The target is an arsenate reductase from Sphingomonas, a type of enzyme that reduces arsenate to arsenite. Its binding site combines a short loop and the start of a helix with several neighbouring loops, and is rich in positively charged side chains.

Target sequence: MKATIWHNPACGTSRKTLAILNESGADVTVIEYLGQPYTREKLEQLLRDSGMTAKDALRTRGTDAEERGLIEADDETVLEAMLQDPSYVNRPFVETEKGVRFCRPQDKVREIL

Starting sequence of the 92-residue minibinder: SRFLREVLRVFERFFGFILREYGGARRIIRELFRRVRSEEEFRRAMDELYDILFERMRKIKPDMSEEELIDEFDDLDEKAYREVLEALRRLQ

Modelled complex:
């Protein structure tokens, strides 16, 4: 089974999600999204297929999203900020042949294995 | 070692509230990081320590939801991760 994780190695939940993927025997592609920003098309697809809005996926803890007014902004404004600075995208998203999940907590990844 | 002192300093700064409540935490940190020399060993030590400290935080903050615990803990863990990794690269 092929799996892609948008990974932050400094994030414990992201590391634990990757560990579950590796233990499953999946053929894992790791994208460190802080250095390989999402394209608009990919980010929209991840949000759509996980059933989330851009605001649902906004990382507020550990970012300046509140100071930037992003908590109060509409979804398109949040999405544009995410495309310009991937630190605003909460983590990790995982995609497999079975779907997309926002894996917080990490065990949600098991739903698509 | 100088690296180990820096590791303990970082964990005191971000997780002092746990270390004050958990008398064995400093010993565990020393044991996990004593032989860390590579980034692979560093990541394994951080992952083991995550499980230990997260469970203690859950006990200290029983009113916090699972989602809130994960978000708060991951923020502290990420800060500690980056500072310890920087120390590893500088001091080892």
């Amino acid at each position: 089974m092929k799996a892609t994780i948008w990974h932050n190695p400094a994030c414990g939940t992201s590391r634990k999600t990757l560990a579950i993927l590796n233990e499953s025997g999946a053929d894992v592609t790791v994208i460190e999204y802080l250095g390989q920003p999402y394209t608009r098309e990919k980010l929209e697809q991840l949000l759509r297929d996980s059933g989330m809005t851009a605001k649902d996926a906004l990382r507020t803890r550990g970012t300046d999203a509140e100071e930037r007014g992003l908590i109060e902004a509409d979804d398109e404004t949040v999405l544009e900020a995410m495309l310009q600075d991937p630190s605003y995208v909460n983590r990790p998203f995982v995609e497999t042949e079975k779907g997309v999940r926002f894996c917080r907590p990490q065990d949600k990844v098991r739903e698509i294995l | 070692s100088r690296f180990l002192r820096e590791v303990l300093r970082v964990f005191e700064r971000f997780f002092g509230f746990i270390l004050r409540e958990y008398g064995g935490a400093r010993r565990i940190i020393r044991e996990l990081f004593r032989r860390v020399r590579s980034e692979e060993e560093f990541r394994r030590a951080m992952d083991e320590l995550y499980d230990i400290l997260f469970e203690r935080m859950r006990k200290i903050k029983p009113d916090m939801s699972e989602e809130e615990l994960i978000d708060e803990f991951d923020d502290l863990d990420e800060k500690a991760y980056r500072e310890v990794l920087e120390a590893l690269r500088r001091l080892q």

Binder helix 3 faces the target's Gly12, Arg15 and Lys16. Helix 4 runs past the target's Asn8 to Thr13 and presents acidic side chains to Arg15, Arg59, Arg61, Arg91 and Arg104. All structures and binding effects here are computed, and only experiment could confirm them. Each variant carries replacements in the binder and is compared with the baseline, the best design up to that point.

## Variant 1: positions 50, 70 and 74

Binding is evaluated for Y50F+I70A+D74E, which is predicted to hurt it greatly. Phe50 still lies against the target's Gly12 and Lys16, and Glu74 keeps the hydrogen bond to Thr13 and the salt bridge to Arg104. Ala70, however, no longer reaches the target's Pro105, and binder Asp71 trades its salt bridge with Arg104 for contact with Arg61. These losses may explain the decline, though no single replacement can be blamed.

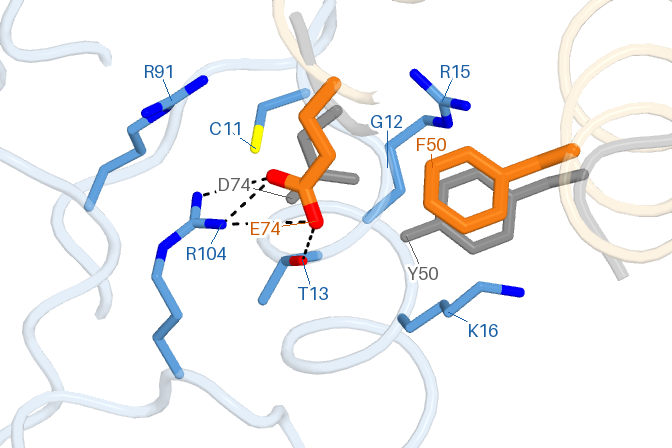
D74E and Y50F near the target's Gly12, Thr13, Lys16 and Arg104, with old side chains in gray, new ones in orange and target residues in blue. Throughout, dashed lines are the polar contacts of just the one model drawn; a bond that most other predictions lack is treated as absent in the text.

## Variant 2: position 71

As a result of D71L, predicted affinity decreases sharply. Asp71 in helix 4 pairs with the target's Arg104, whereas the uncharged leucine rests against Arg61. Binder Ile70 also loses touch with Pro105. Hydrophobic contact appears to be a poor substitute for a negative charge here.

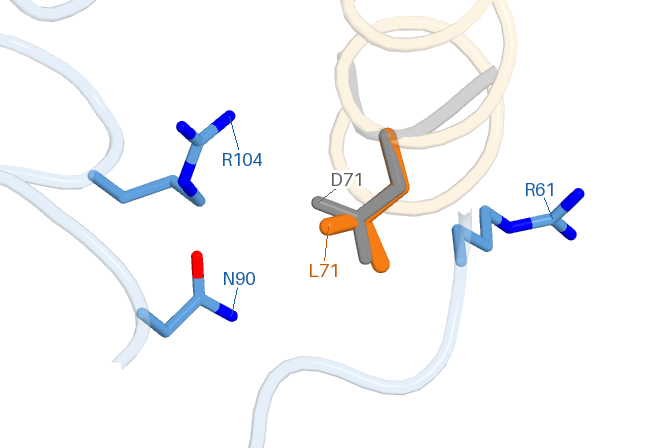
D71L with the target's Arg61, Asn90 and Arg104.

## Variant 3: positions 70, 72 and 78

Once I70E+E72Q+E78V is introduced, the design is expected to bind far more weakly, and no reliable binding arrangement emerges. In the baseline, Glu78 forms salt bridges with the target's Arg59 and Arg91 and a hydrogen bond with Asn8, none of which a valine side chain can supply. That is a plausible cause, but the variant also puts a charge in place of Ile70, beside the target's Pro105, and neutralizes Glu72 near Arg61.

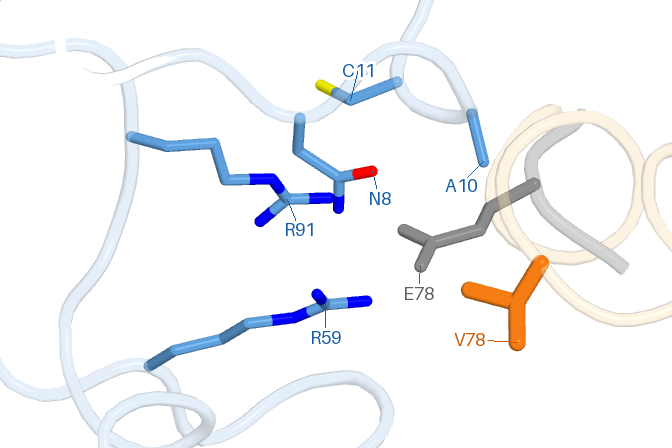
E78V overlaid on the baseline pose, with the target's Asn8, Ala10, Arg59 and Arg91.

## Variant 4: position 47

The modelled effect of D47T on target engagement is an improvement. Asp47 in helix 3 touches the target's Arg15 and forms a salt bridge with it. Threonine hydrogen-bonds to Arg15 and fits against both Arg15 and Lys16, suggesting that its hydroxyl and methyl groups together suit this spot better than a charge.

Elsewhere, binder Ile70 gains contact with Arg104, while Glu78, Tyr81 and Arg82 give up interactions with the target's Asn8, Pro9 and Ala10, respectively. D47T is carried forward in the new baseline.

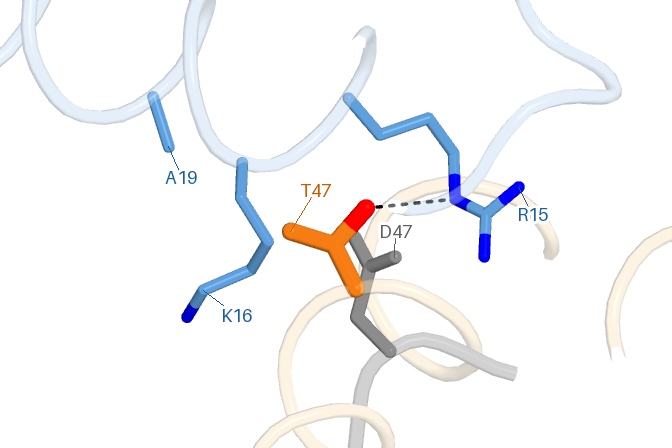
D47T with the target's Arg15, Lys16 and Ala19.

## Variant 5: positions 46, 50 and 70

Evaluation of M46Q+Y50L+I70V predicts that it substantially hurts binding. Baseline Tyr50 covers the target's Gly12 and Lys16 and hydrogen-bonds to Thr13, but leucine only grazes Arg15. Val70 likewise loses isoleucine's close fit against Arg104 and Pro105, and binder Thr47 no longer nestles against Arg15. Position 46 is marginal with either residue, so the smaller side chains at 50 and 70 are the likelier causes.

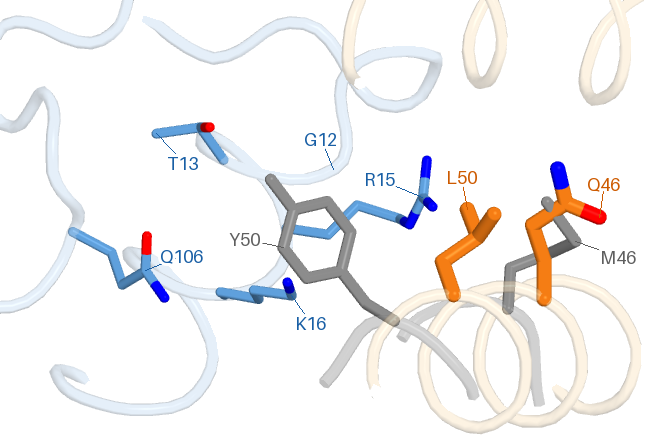
Y50L and M46Q with the target's Gly12, Thr13, Arg15 and Lys16.

## Variant 6: positions 47, 70 and 71

With T47D+I70Y+D71E, computed affinity decreases. Asp47 restores the salt bridge to the target's Arg15, and the contacts with Asn8, Pro9 and Ala10 return, but its neighbour Lys16 loses contact with position 47. Tyr70 touches Pro105 but not Arg104, while Glu71 keeps the Arg104 salt bridge and adds a hydrogen bond to Asn90. The extra polar contacts apparently do not make up for undoing D47T and altering Ile70.

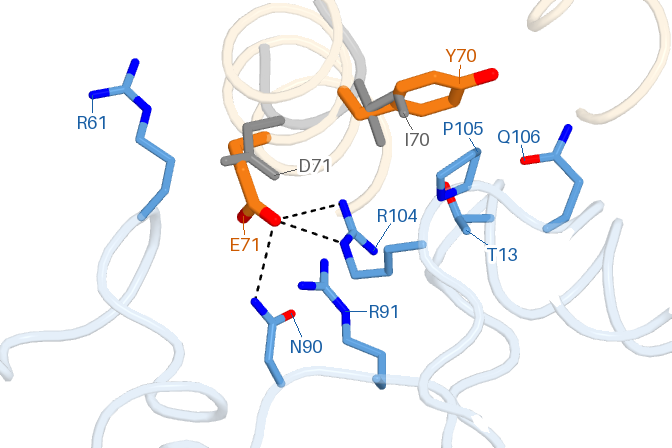
I70Y and D71E with the target's Asn90, Arg104 and Pro105.

## Variant 7: position 71

Once D71E is introduced alone, the binder is predicted to be neither tighter nor weaker. The longer side chain preserves the salt bridge with the target's Arg104, although binder Ile70 loses contact with that arginine. Taken with D71L, this suggests that charge matters more than length at position 71. The baseline keeps aspartate.

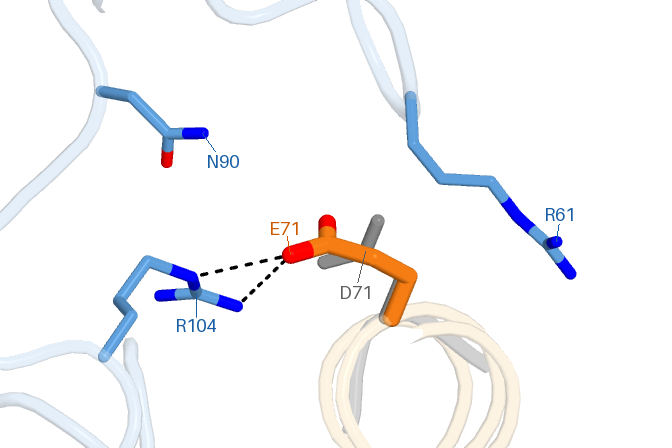
D71E with the target's Arg61, Asn90 and Arg104.

## Variant 8: positions 38, 64 and 75

Under S38T+M64L+D75Y, predicted target engagement improves on the baseline. Asp75 in helix 4 only brushes the target's Arg61 in the baseline, whereas tyrosine lies against both Arg61 and Gly62. An aromatic ring offers a broad surface for an arginine side chain and for the exposed backbone of glycine. Binder Asp74 also gains a hydrogen bond to the Thr13 backbone, while Glu72 loses some contact with Arg61.

Loop positions 38 and 64 make no lasting target contact before or after. Tyr75 is therefore the most evident explanation, although it is not tested alone. All three replacements join the baseline.

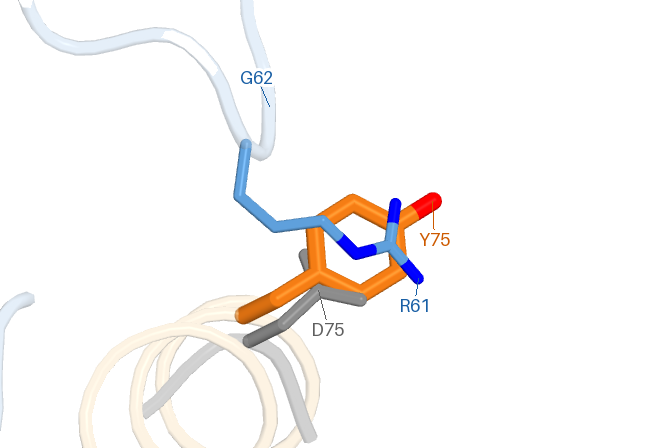
D75Y with the target's Arg61 and Gly62.

## Variant 9: positions 50, 75 and 81

When Y50F+Y75V+Y81K is evaluated, predicted binding suffers severely, and the binder cannot be placed with confidence. Phe50 lacks the hydroxyl that bonds to the target's Thr13, and Val75 offers much less surface to Arg61 and Gly62. Lys81 replaces a ring resting on the target's Pro9, Ala10 and Arg15 with a positive charge that Arg15 could repel. Any of these may contribute.

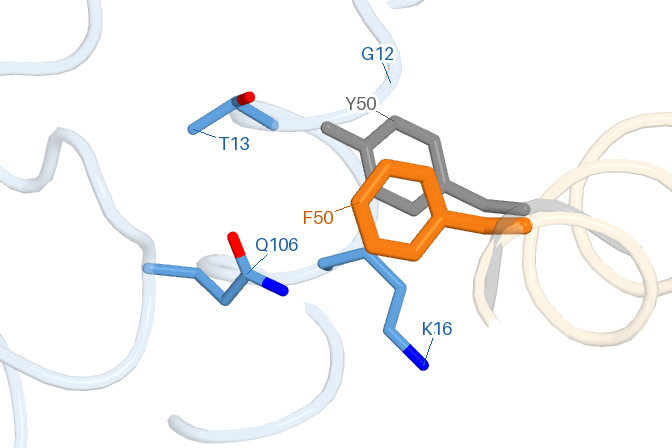
Y50F overlaid on the baseline pose, with the target's Gly12, Thr13 and Lys16.

## Variant 10: positions 43, 47 and 75

As a result of R43K+T47Y+Y75H, expected affinity falls steeply. Tyr47 touches the target's Lys16 and Ala19 but abandons Arg15, perhaps because the ring is too large to sit where threonine does. His75 hydrogen-bonds to Arg61 yet leaves Gly62 uncovered. Binder position 43 loses its faint contact with Pro9 and Arg15, and Asp77 loses its hydrogen bond to the Gly12 backbone. Both helices are disturbed, so the cause cannot be narrowed down.

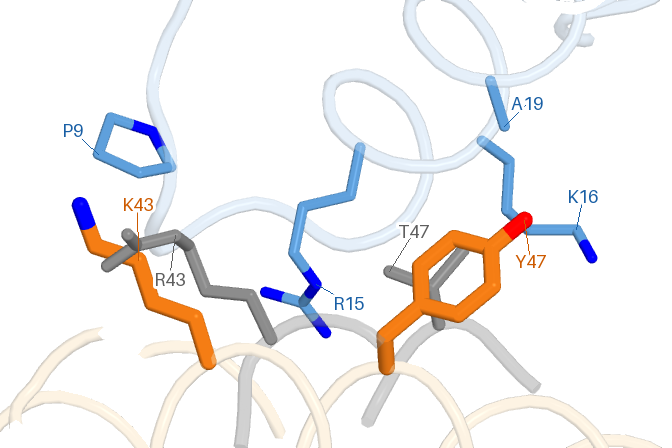
T47Y and R43K with the target's Pro9, Arg15, Lys16 and Ala19.

## Variant 11: positions 74, 81 and 82

Once D74S+Y81I+R82Q is in place, the model predicts a much weaker binder with no dependable pose. Baseline Asp74 touches the target's Cys11, hydrogen-bonds to both the backbone and side chain of Thr13, and pairs with Arg104. Serine is shorter and uncharged, and is unlikely to sustain that network. Ile81 also removes the ring over Pro9, Ala10 and Arg15, whereas binder Arg82 has only a glancing contact with Ala10 to lose.

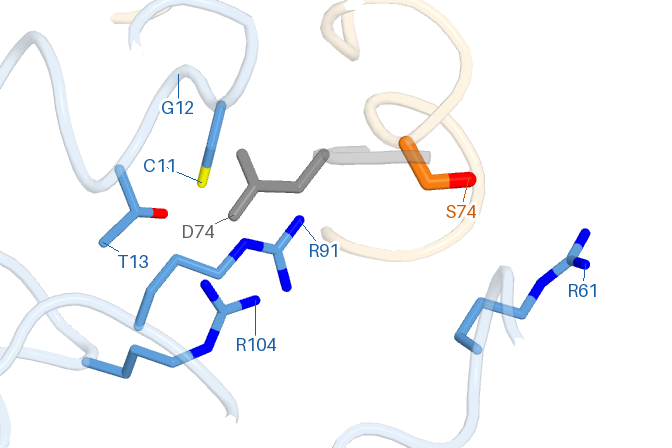
D74S overlaid on the baseline pose, with the target's Cys11, Gly12, Thr13 and Arg104.

## Variant 12: positions 51, 77 and 81

The computed effect of D51Q+D77M+Y81D on target engagement is a large reduction, leaving the binder's placement uncertain. Gln51 and Met77 remove the charges that pair with the target's Lys16 and Arg15, respectively, and methionine cannot reproduce aspartate's hydrogen bond to the Gly12 backbone. Asp81 supplies a new negative charge, but probably covers the nonpolar Pro9 and Ala10 poorly.

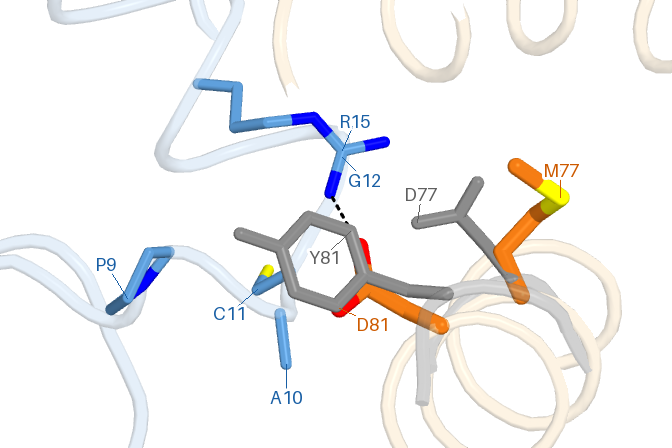
Y81D and D77M with the target's Pro9, Ala10, Gly12 and Arg15.

## Variant 13: positions 47, 50 and 77

Binding is assessed for T47Q+Y50L+D77Q, which is predicted to impair it heavily, with no trustworthy pose. All three positions face the target's stretch from Gly12 to Lys16. Glutamine can form hydrogen bonds, but it lacks the compact shape of Thr47 and the charge that Asp77 offers Arg15. Leucine removes the ring and hydroxyl of Tyr50, so the combined loss probably loosens this whole patch.

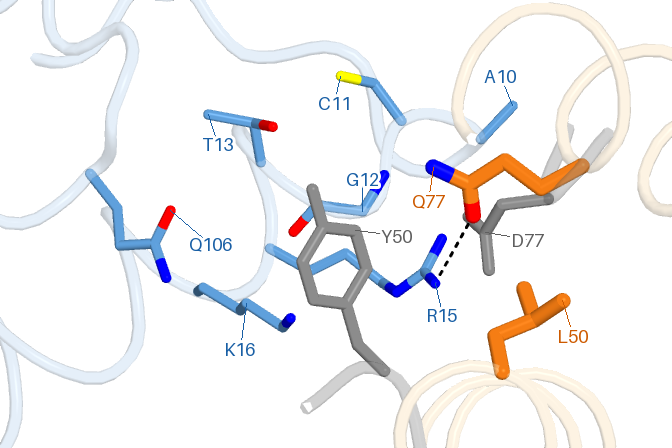
D77Q and Y50L with the target's Gly12, Thr13, Arg15 and Lys16.

## Variant 14: positions 70, 71 and 74

Following I70K+D71V+D74S, predicted affinity drops markedly, and no convincing complex is obtained. In the baseline, Asp71 and Asp74 both form salt bridges with the target's Arg104, while Ile70 leans on it and on Pro105. The variant removes both negative charges and adds a positive one, which plausibly turns local attraction into repulsion.

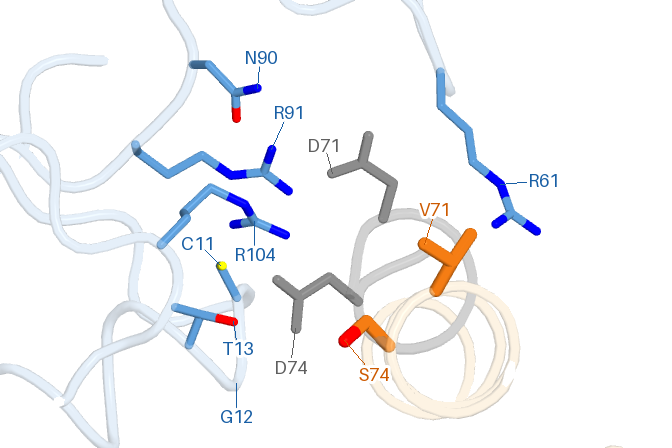
D74S and D71V overlaid on the baseline pose, with the target's Cys11, Thr13 and Arg104.

## Variant 15: position 51

Once D51F is introduced, the binder is expected to become weaker. Phenylalanine in helix 3 still contacts the target's Lys16, but cannot form aspartate's salt bridge with it. As at position 71, a hydrophobic contact seems worth less than the charge pair it replaces.

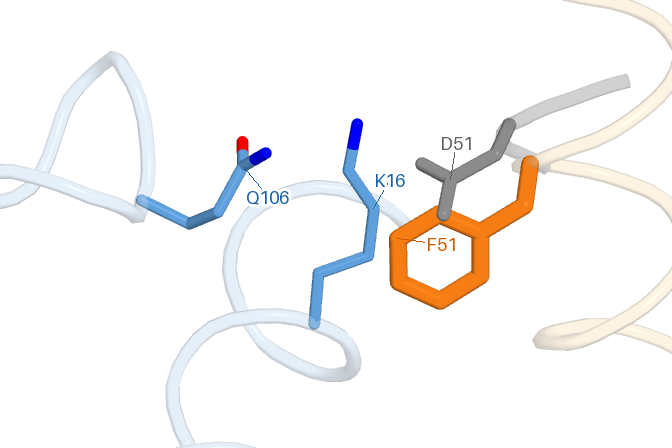
D51F with the target's Lys16 and Gln106.

## Variant 16: positions 50, 72 and 77

With Y50M+E72R+D77Y, modelled target engagement is reduced relative to the baseline. Met50 touches the target's Gly12, Arg15 and Lys16 but loses the Thr13 hydrogen bond. Tyr77 spreads over Ala10 to Gly12 and hydrogen-bonds to Arg15, giving up aspartate's salt bridge and backbone bond. Binder Arg72 puts a like charge beside the target's Arg61, where glutamate forms a salt bridge.

Binder Glu68 and Asp71 now engage Arg61, and Arg43 bonds to Arg15, but Thr47 loses its close fit and Asp51 its pairing with Lys16. The new contacts apparently fail to offset these losses.

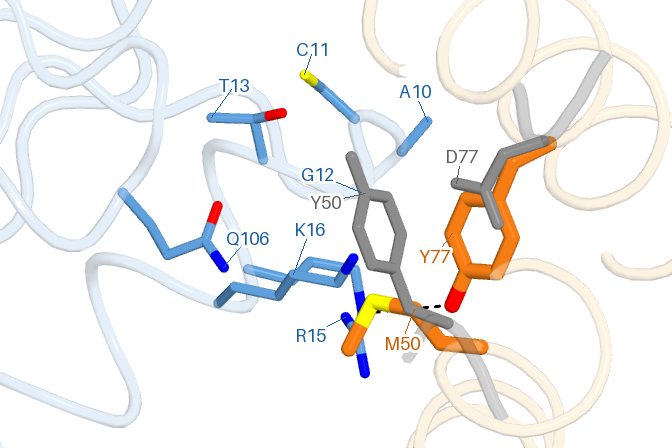
D77Y and Y50M with the target's Ala10, Cys11, Gly12, Arg15 and Lys16.

## Variant 17: position 47

Evaluation of T47S predicts that it hurts binding. Serine keeps the hydrogen bond to the target's Arg15 and adds a backbone hydrogen bond with Lys16, but loses threonine's snug contact with both. Binder Tyr81 gains a bond to the Pro9 backbone, while Asp74 loses one to the Thr13 backbone. Since the two residues differ by only a methyl group, that small nonpolar surface appears to matter.

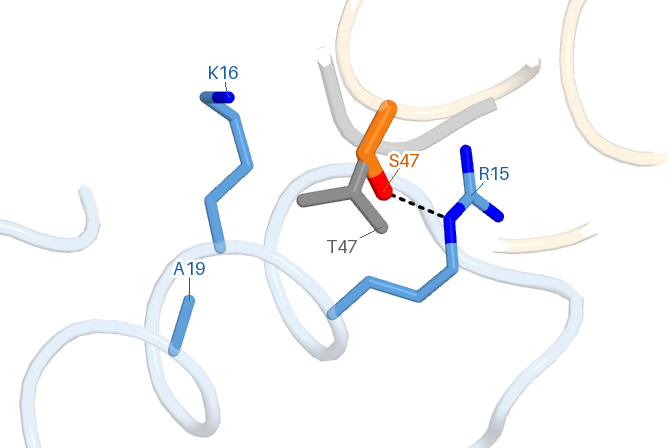
T47S with the target's Arg15, Lys16 and Ala19.

## What the target wants from a binder

The best design is variant 8, which carries S38T+D47T+M64L+D75Y relative to the start. It is predicted to bind better than the starting design, with a confidently modelled interface.

Final sequence: SRFLREVLRVFERFFGFILREYGGARRIIRELFRRVRTEEEFRRAMTELYDILFERMRKIKPDLSEEELIDEFDYLDEKAYREVLEALRRLQ

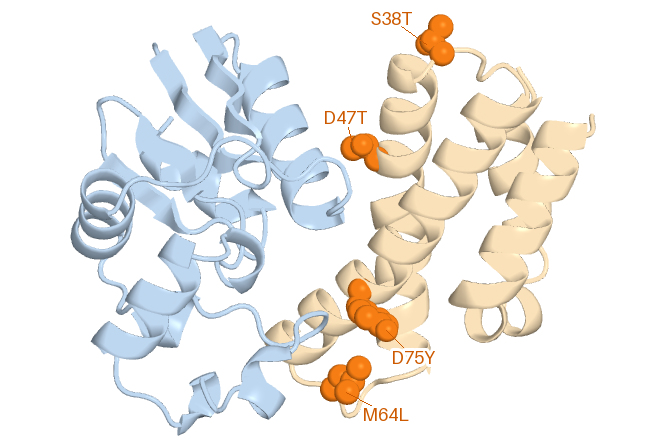
The final complex, with the target in pale blue, the binder in pale orange and side chains that differ from the start as orange spheres.

The predictions favor acidic binder side chains opposite the target's positive charges: Asp51 for Lys16, and aspartate or glutamate at 71 for Arg104. The best design also pairs Glu72 with Arg61, Asp74 with Arg104, Asp77 with Arg15 and Glu78 with Arg59, and Asp74 and Asp77 bond to the target backbone at Thr13 and Gly12. Evidence for these four comes only from combined replacements.

Between the charges, the predictions favor close-fitting shapes. Position 47 does best with threonine, which offers both a hydrogen bond and nonpolar contact along the target's Arg15 and Lys16. With the same caveat about combined replacements, they favor Ile70 against Arg104 and Pro105, Tyr50 over Gly12 and Thr13, Tyr75 on Arg61 and Gly62, and Tyr81 across Pro9, Ala10 and Arg15.

They argue against exchanging the salt bridges at 51 and 71 for hydrophobic contact, shrinking the side chains that cover the target's surface, and placing positive charges beside its arginines.